# Fitting a minibinder to bacterial dihydrofolate reductase

This site on bacterial dihydrofolate reductase mixes oily side chains with charged ones and exposed backbone. A binder has to cover the nonpolar surface while giving new partners to the polar groups it takes away from water.

Target sequence: MRRNRPRISLIAAMADNRVIGQGNRLPWHLPADLRHFKALTVGKPIIMGRRTWESLPGLLPDRPHIVVTRNPAYRAEGCTVVHSVEEALAAAGDVPEVMIVGGADFYAEMLPHADRIYLTLVHAQLEGDAFFPEYDPAEWEQVEREDHAPDERNPCPYSFITLQRSAARA

Starting 75-residue minibinder: MSEEFYERLKAALFEDLLDIEVLDASDGVLKVEVFLAVGEAYWNMYVEVPVSPDDSVEEVAEKIREKVEEILSRR

All structures and binding changes here are computed, not measured. Each variant is made from, and compared with, the best design so far, called the reference. Residues belong to the binder unless marked as the target's.

## The strands and the C-terminal tail

Would the W43T variant be expected to bind more weakly than the reference, or more strongly?

Prediction: Probably neither, so the reference stays. In strand 3, W43 lies against target P57, G58 and L60 and hydrogen-bonds to the backbone there. Threonine keeps only the contact with target P57, suggesting that the large ring is dispensable.

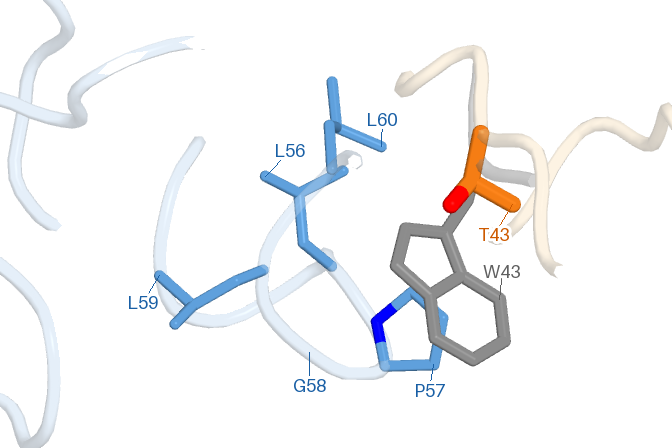
W43T beside target P57, G58 and L60, with the old side chain gray, the new one orange and target residues blue. Each close-up shows one of several predicted models, with close polar atoms joined by dashes; a bond that most other predictions lack is treated as absent in the text.

Is the E21D/L36D/V38A variant predicted to be a poorer binder than the reference?

Prediction: Yes, far poorer, with no reliable placement on the target. In the reference, E21 pairs with target R35, L36 grazes target L34, and V38 touches target P57. Shorter side chains or the new charge in strand 2 could be responsible.

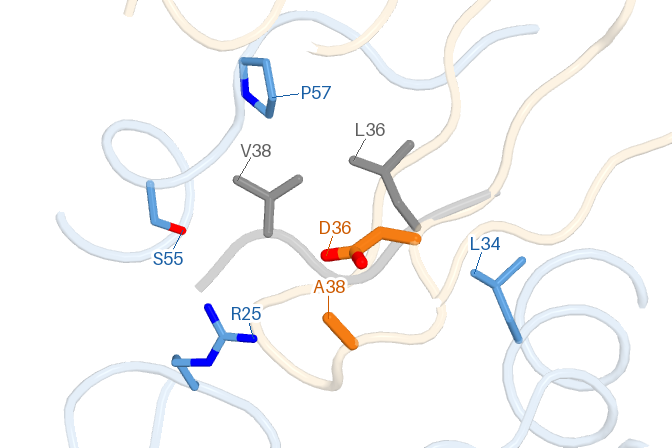
V38A and L36D overlaid on the reference pose, near target L34 and P57.

With F35P, does the modelled binder become less sticky?

Prediction: Yes, much less, and its position becomes uncertain. F35 in strand 2 rests against target L34 and K38. Proline removes both the aromatic ring and a backbone NH, which may disturb the strand itself.

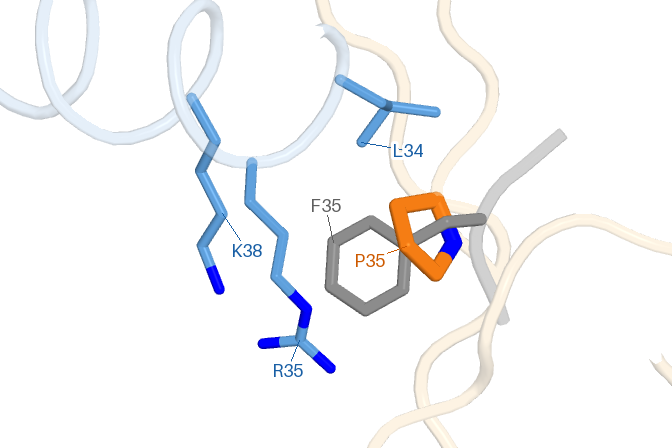
F35P overlaid on the reference pose, near target L34, R35 and K38.

Would E33Y weaken or strengthen predicted binding?

Prediction: Weaken it greatly, leaving no clear binding arrangement. E33 in strand 2 forms a salt bridge with target K38, which neutral tyrosine cannot reproduce.

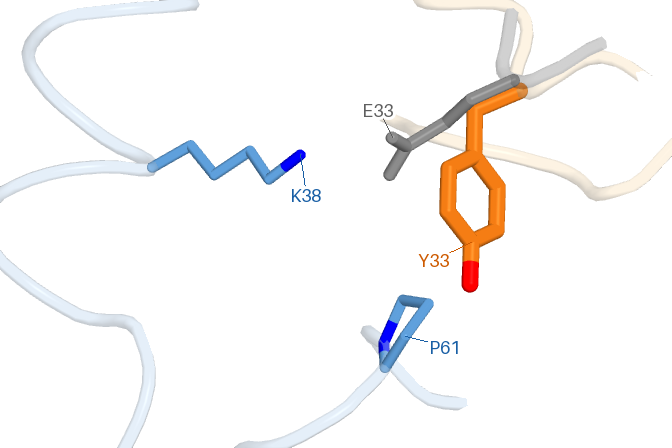
E33Y overlaid on the reference pose, near target K38 and P61.

Is the R75N variant expected to be a poorer binder?

Prediction: No, about equivalent, and it is not kept. The terminal R75 leans on target P57. Asparagine preserves that contact and hydrogen-bonds to the proline's backbone, so positive charge seems unnecessary in this design.

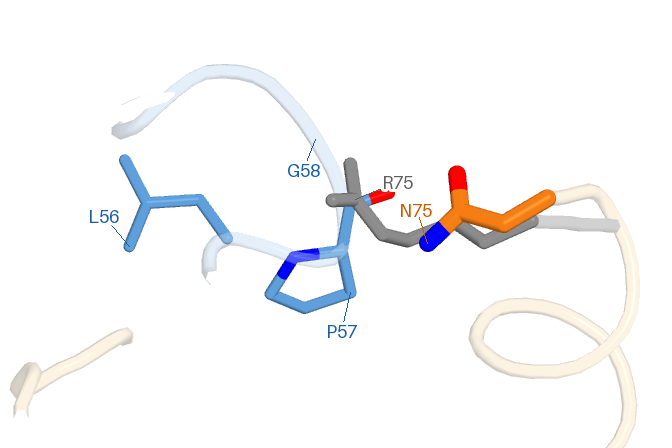
R75N near target L56, P57 and G58, with the old binder overlaid on the new pose.

With E33W, does the modelled binder lose stickiness?

Prediction: Yes, a great deal, and it cannot be placed with confidence. Like tyrosine, tryptophan offers target K38 a ring instead of a negative charge, again suggesting that the salt bridge matters.

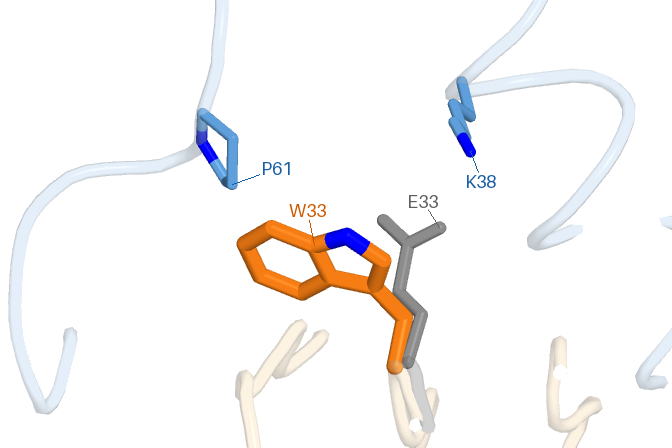
E33W overlaid on the reference pose, near target K38 and P61.

Would the I20D/V38Y variant be expected to bind more weakly or more strongly?

Prediction: More weakly, with an uncertain pose. Binder I20 in strand 1 makes a backbone hydrogen bond with target R35, while V38 meets target P57. Either the added charge or the added bulk may fit poorly.

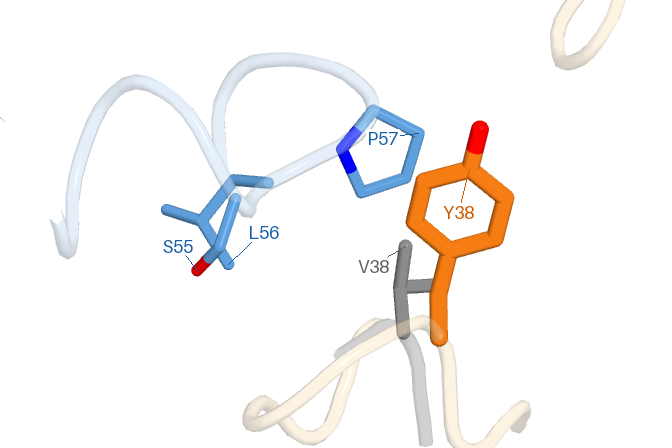
V38Y beside target S55, L56 and P57.

Is the E21A/Y42L/R75E variant computed to be a poorer binder?

Prediction: Yes, far poorer, with no dependable pose. Alanine cannot keep E21's salt bridge to target R35. Y42 in strand 3 nestles among target L26, L34 and F37 and hydrogen-bonds to target D33, a bond leucine's side chain cannot make. The tail's charge also reverses, so the cause cannot be isolated.

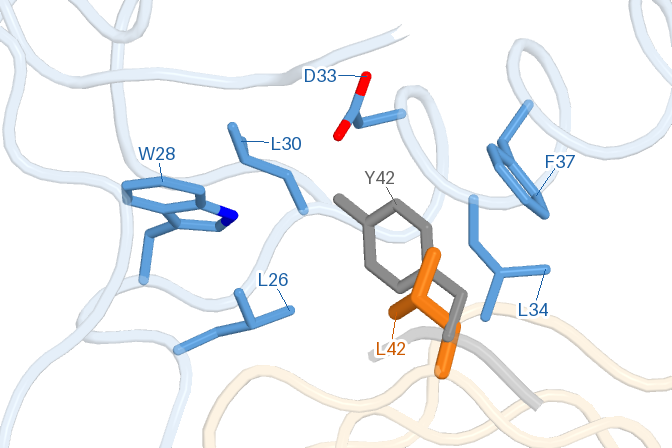
Y42L overlaid on the reference pose, among target L26, D33, L34 and F37.

## The hairpin loop, the helices and their neighbors

With E40M, does the modelled binder become less sticky?

Prediction: No, stickier, and this variant becomes the reference. In the loop between strands 2 and 3, E40 touches target G21, N24 and R25 but sits near the negative target D129. Methionine loses a backbone hydrogen bond to target N24 yet extends the packing to target I20 and A130. Less repulsion and more nonpolar contact plausibly explain the gain.

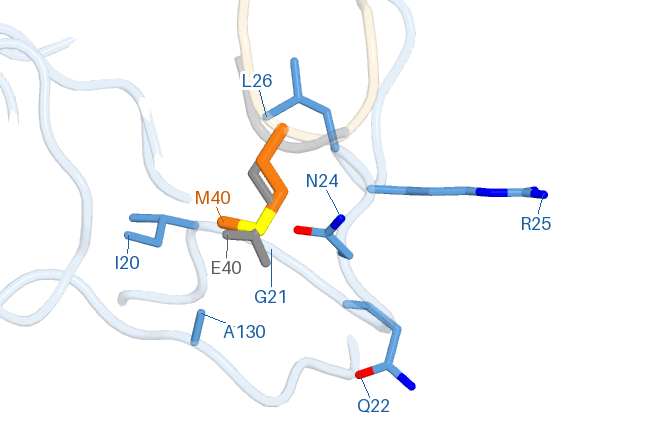
E40M beside target I20, G21, N24, R25 and A130.

Would R75M make predicted binding weaker or stronger?

Prediction: Much weaker, with no trustworthy placement. In this reference, R75 hydrogen-bonds to the backbone of target W53, E54 and L56. Methionine's side chain cannot donate such bonds, whereas the asparagine tolerated earlier can, which may explain the difference.

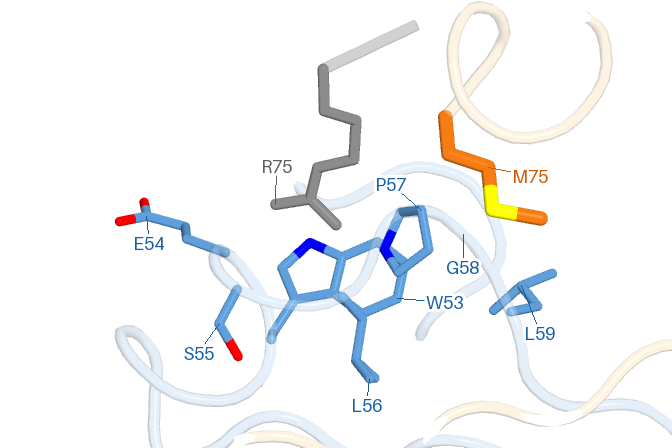
R75M overlaid on the reference pose, near target W53, E54, L56 and P57.

Is the F14N/W43Y variant expected to be a poorer binder?

Prediction: No, a better one, and both substitutions carry forward. In helix 1, N14 replaces F14's packing against target H29 with a hydrogen bond. Y43 covers target P57, G58 and L60, though tryptophan's bonds to the backbone are absent here. A polar partner may suit the histidine, but neither substitution is tested alone.

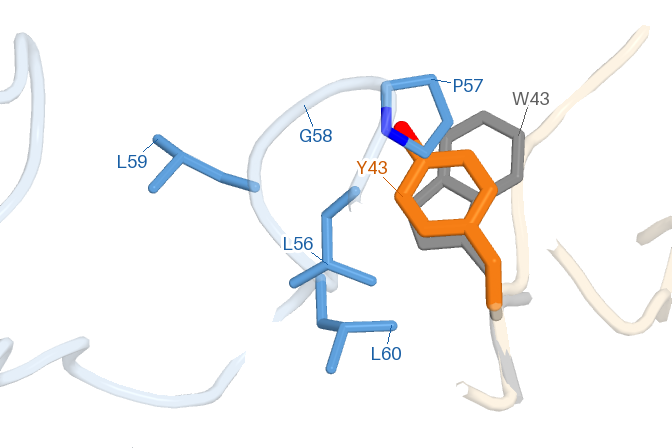
W43Y beside target P57, G58, L59 and L60.

With E33W/L72F, does the modelled binder lose its grip?

Prediction: Yes, it is far less sticky, and its pose is unresolved. L72 in helix 2 touches target P57, where phenylalanine adds bulk. E33W removes the charge facing target K38, and its earlier result suggests it could account for the loss alone.

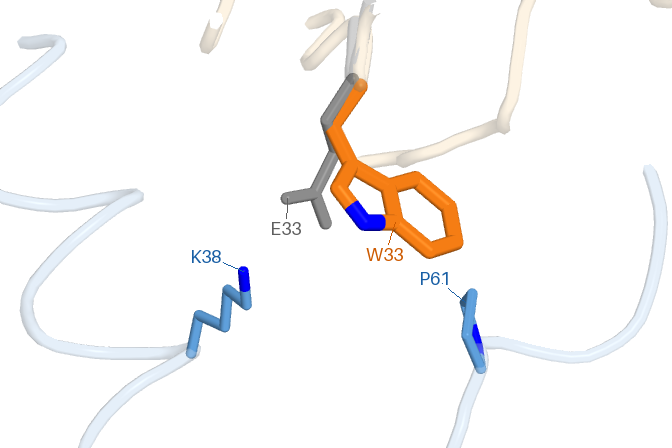
E33W overlaid on the reference pose, beside target K38 and P61.

## Helix 1, its following loop and the sheet

Would the L17K variant be expected to bind more weakly or more strongly?

Prediction: Far more strongly, making it the reference. Loop residue L17 only brushes target H29, while lysine settles against it. Elsewhere, E7 gains a salt bridge to target R153 and N14 gains contact with that arginine. However, K17 approaches the positive target R25 and L18 loses its contacts, so the size of the gain is not well explained.

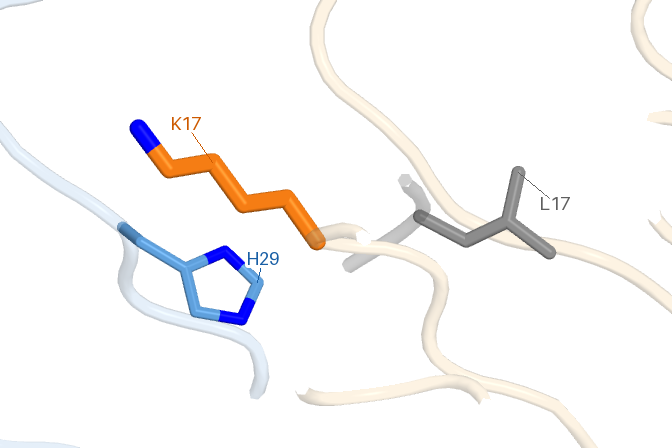
L17K beside target H29.

Is the D19A/I20Q/Y42K variant predicted to be a poorer binder?

Prediction: No, roughly equivalent, so the reference stays. A19 gives up a salt bridge to target R35, while Q20 retains the backbone bond there. K42 swaps tyrosine's hydrogen bonds to target W28 and D33 for a salt bridge to the latter, and still touches target L34 and F37. Gains and losses may cancel.

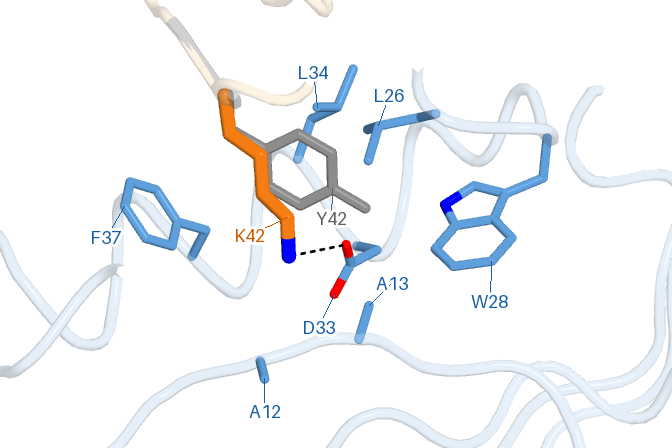
Y42K among target W28, D33, L34 and F37.

With N14P, does the modelled binder become less sticky?

Prediction: Yes, less sticky. Proline loses N14's hydrogen bond to target H29 and its contact with target R153, and may also distort helix 1. New contacts elsewhere apparently do not compensate.

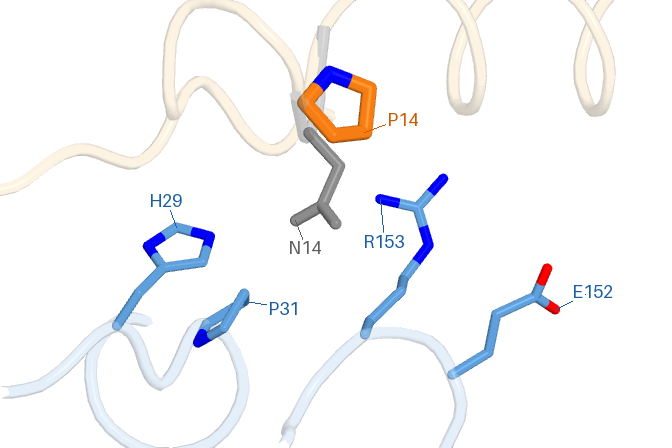
N14P near target H29 and R153.

Would E15D/M40F/N44W weaken or strengthen predicted binding?

Prediction: Weaken it. Position 15 has no consistent contact before or after. F40 leaves target I20 and G21 for target L26, R51 and T52. In strand 3, W44 trades a hydrogen bond to target R63 for broad packing, while Y46 loses touch with target P61. Broader contact need not mean a better fit, though no single substitution can be blamed.

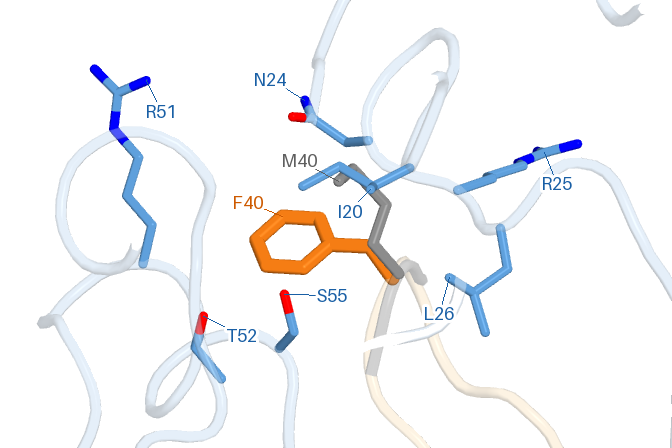
M40F near target I20, L26, R51 and T52.

Is the K10G/A11D/N44D variant expected to be a poorer binder?

Prediction: No, a better one, and it becomes the reference. G10, like K10, only grazes target R153, but D11 turns alanine's faint contact there into a salt bridge. D44 converts a hydrogen bond with target R63 into another salt bridge. Charge matching probably helps, although the credit belongs to the combination.

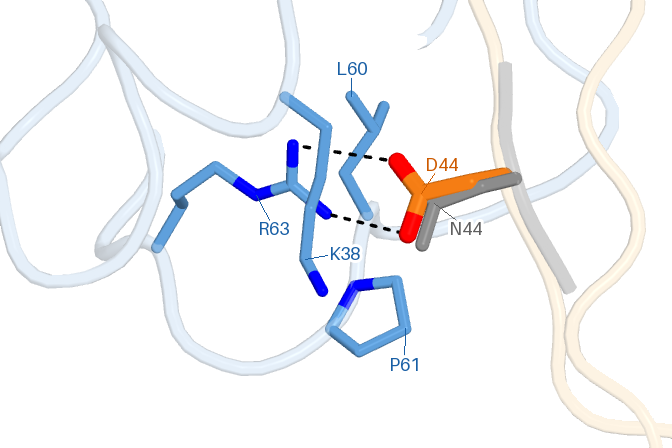
N44D near target K38, P61 and R63.

## The whole interface

The best design carries K10G, A11D, F14N, L17K, E40M, W43Y and N44D, and is predicted to bind far better than the start, with a confidently modelled interface.

Final sequence: MSEEFYERLGDALNEDKLDIEVLDASDGVLKVEVFLAVGMAYYDMYVEVPVSPDDSVEEVAEKIREKVEEILSRR

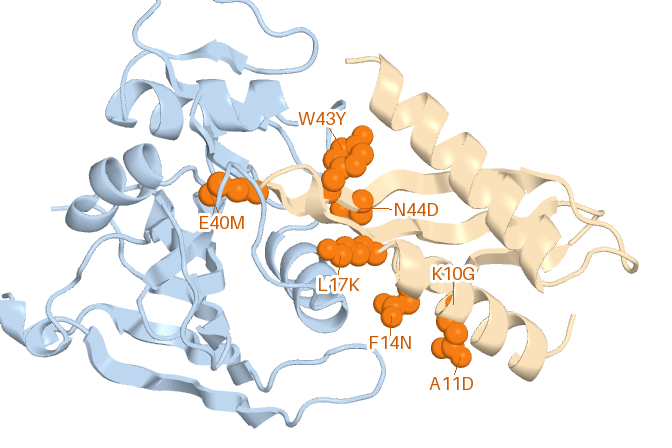
The final complex, with the target pale blue, the binder pale orange and side chains changed from the start as orange spheres.

The predictions favor acids facing the target's basic residues: most clearly E33 at target K38, along with D44 at target R63, E21 at target R35, and E7 and D11 at target R153. They also favor N14 and K17 beside target H29.

Nonpolar packing comes from F35 against target L34 and flexible M40 against target I20 and A130. Position 42 appears to need both packing and a polar partner for target D33, and position 75 a hydrogen-bond donor, while position 43 accepts smaller side chains.

The predictions disfavor aromatics at 33, proline at 14 or 35, and methionine at 75. Bulky rings at 40 and 44 also warrant caution, though they are tested only in combination.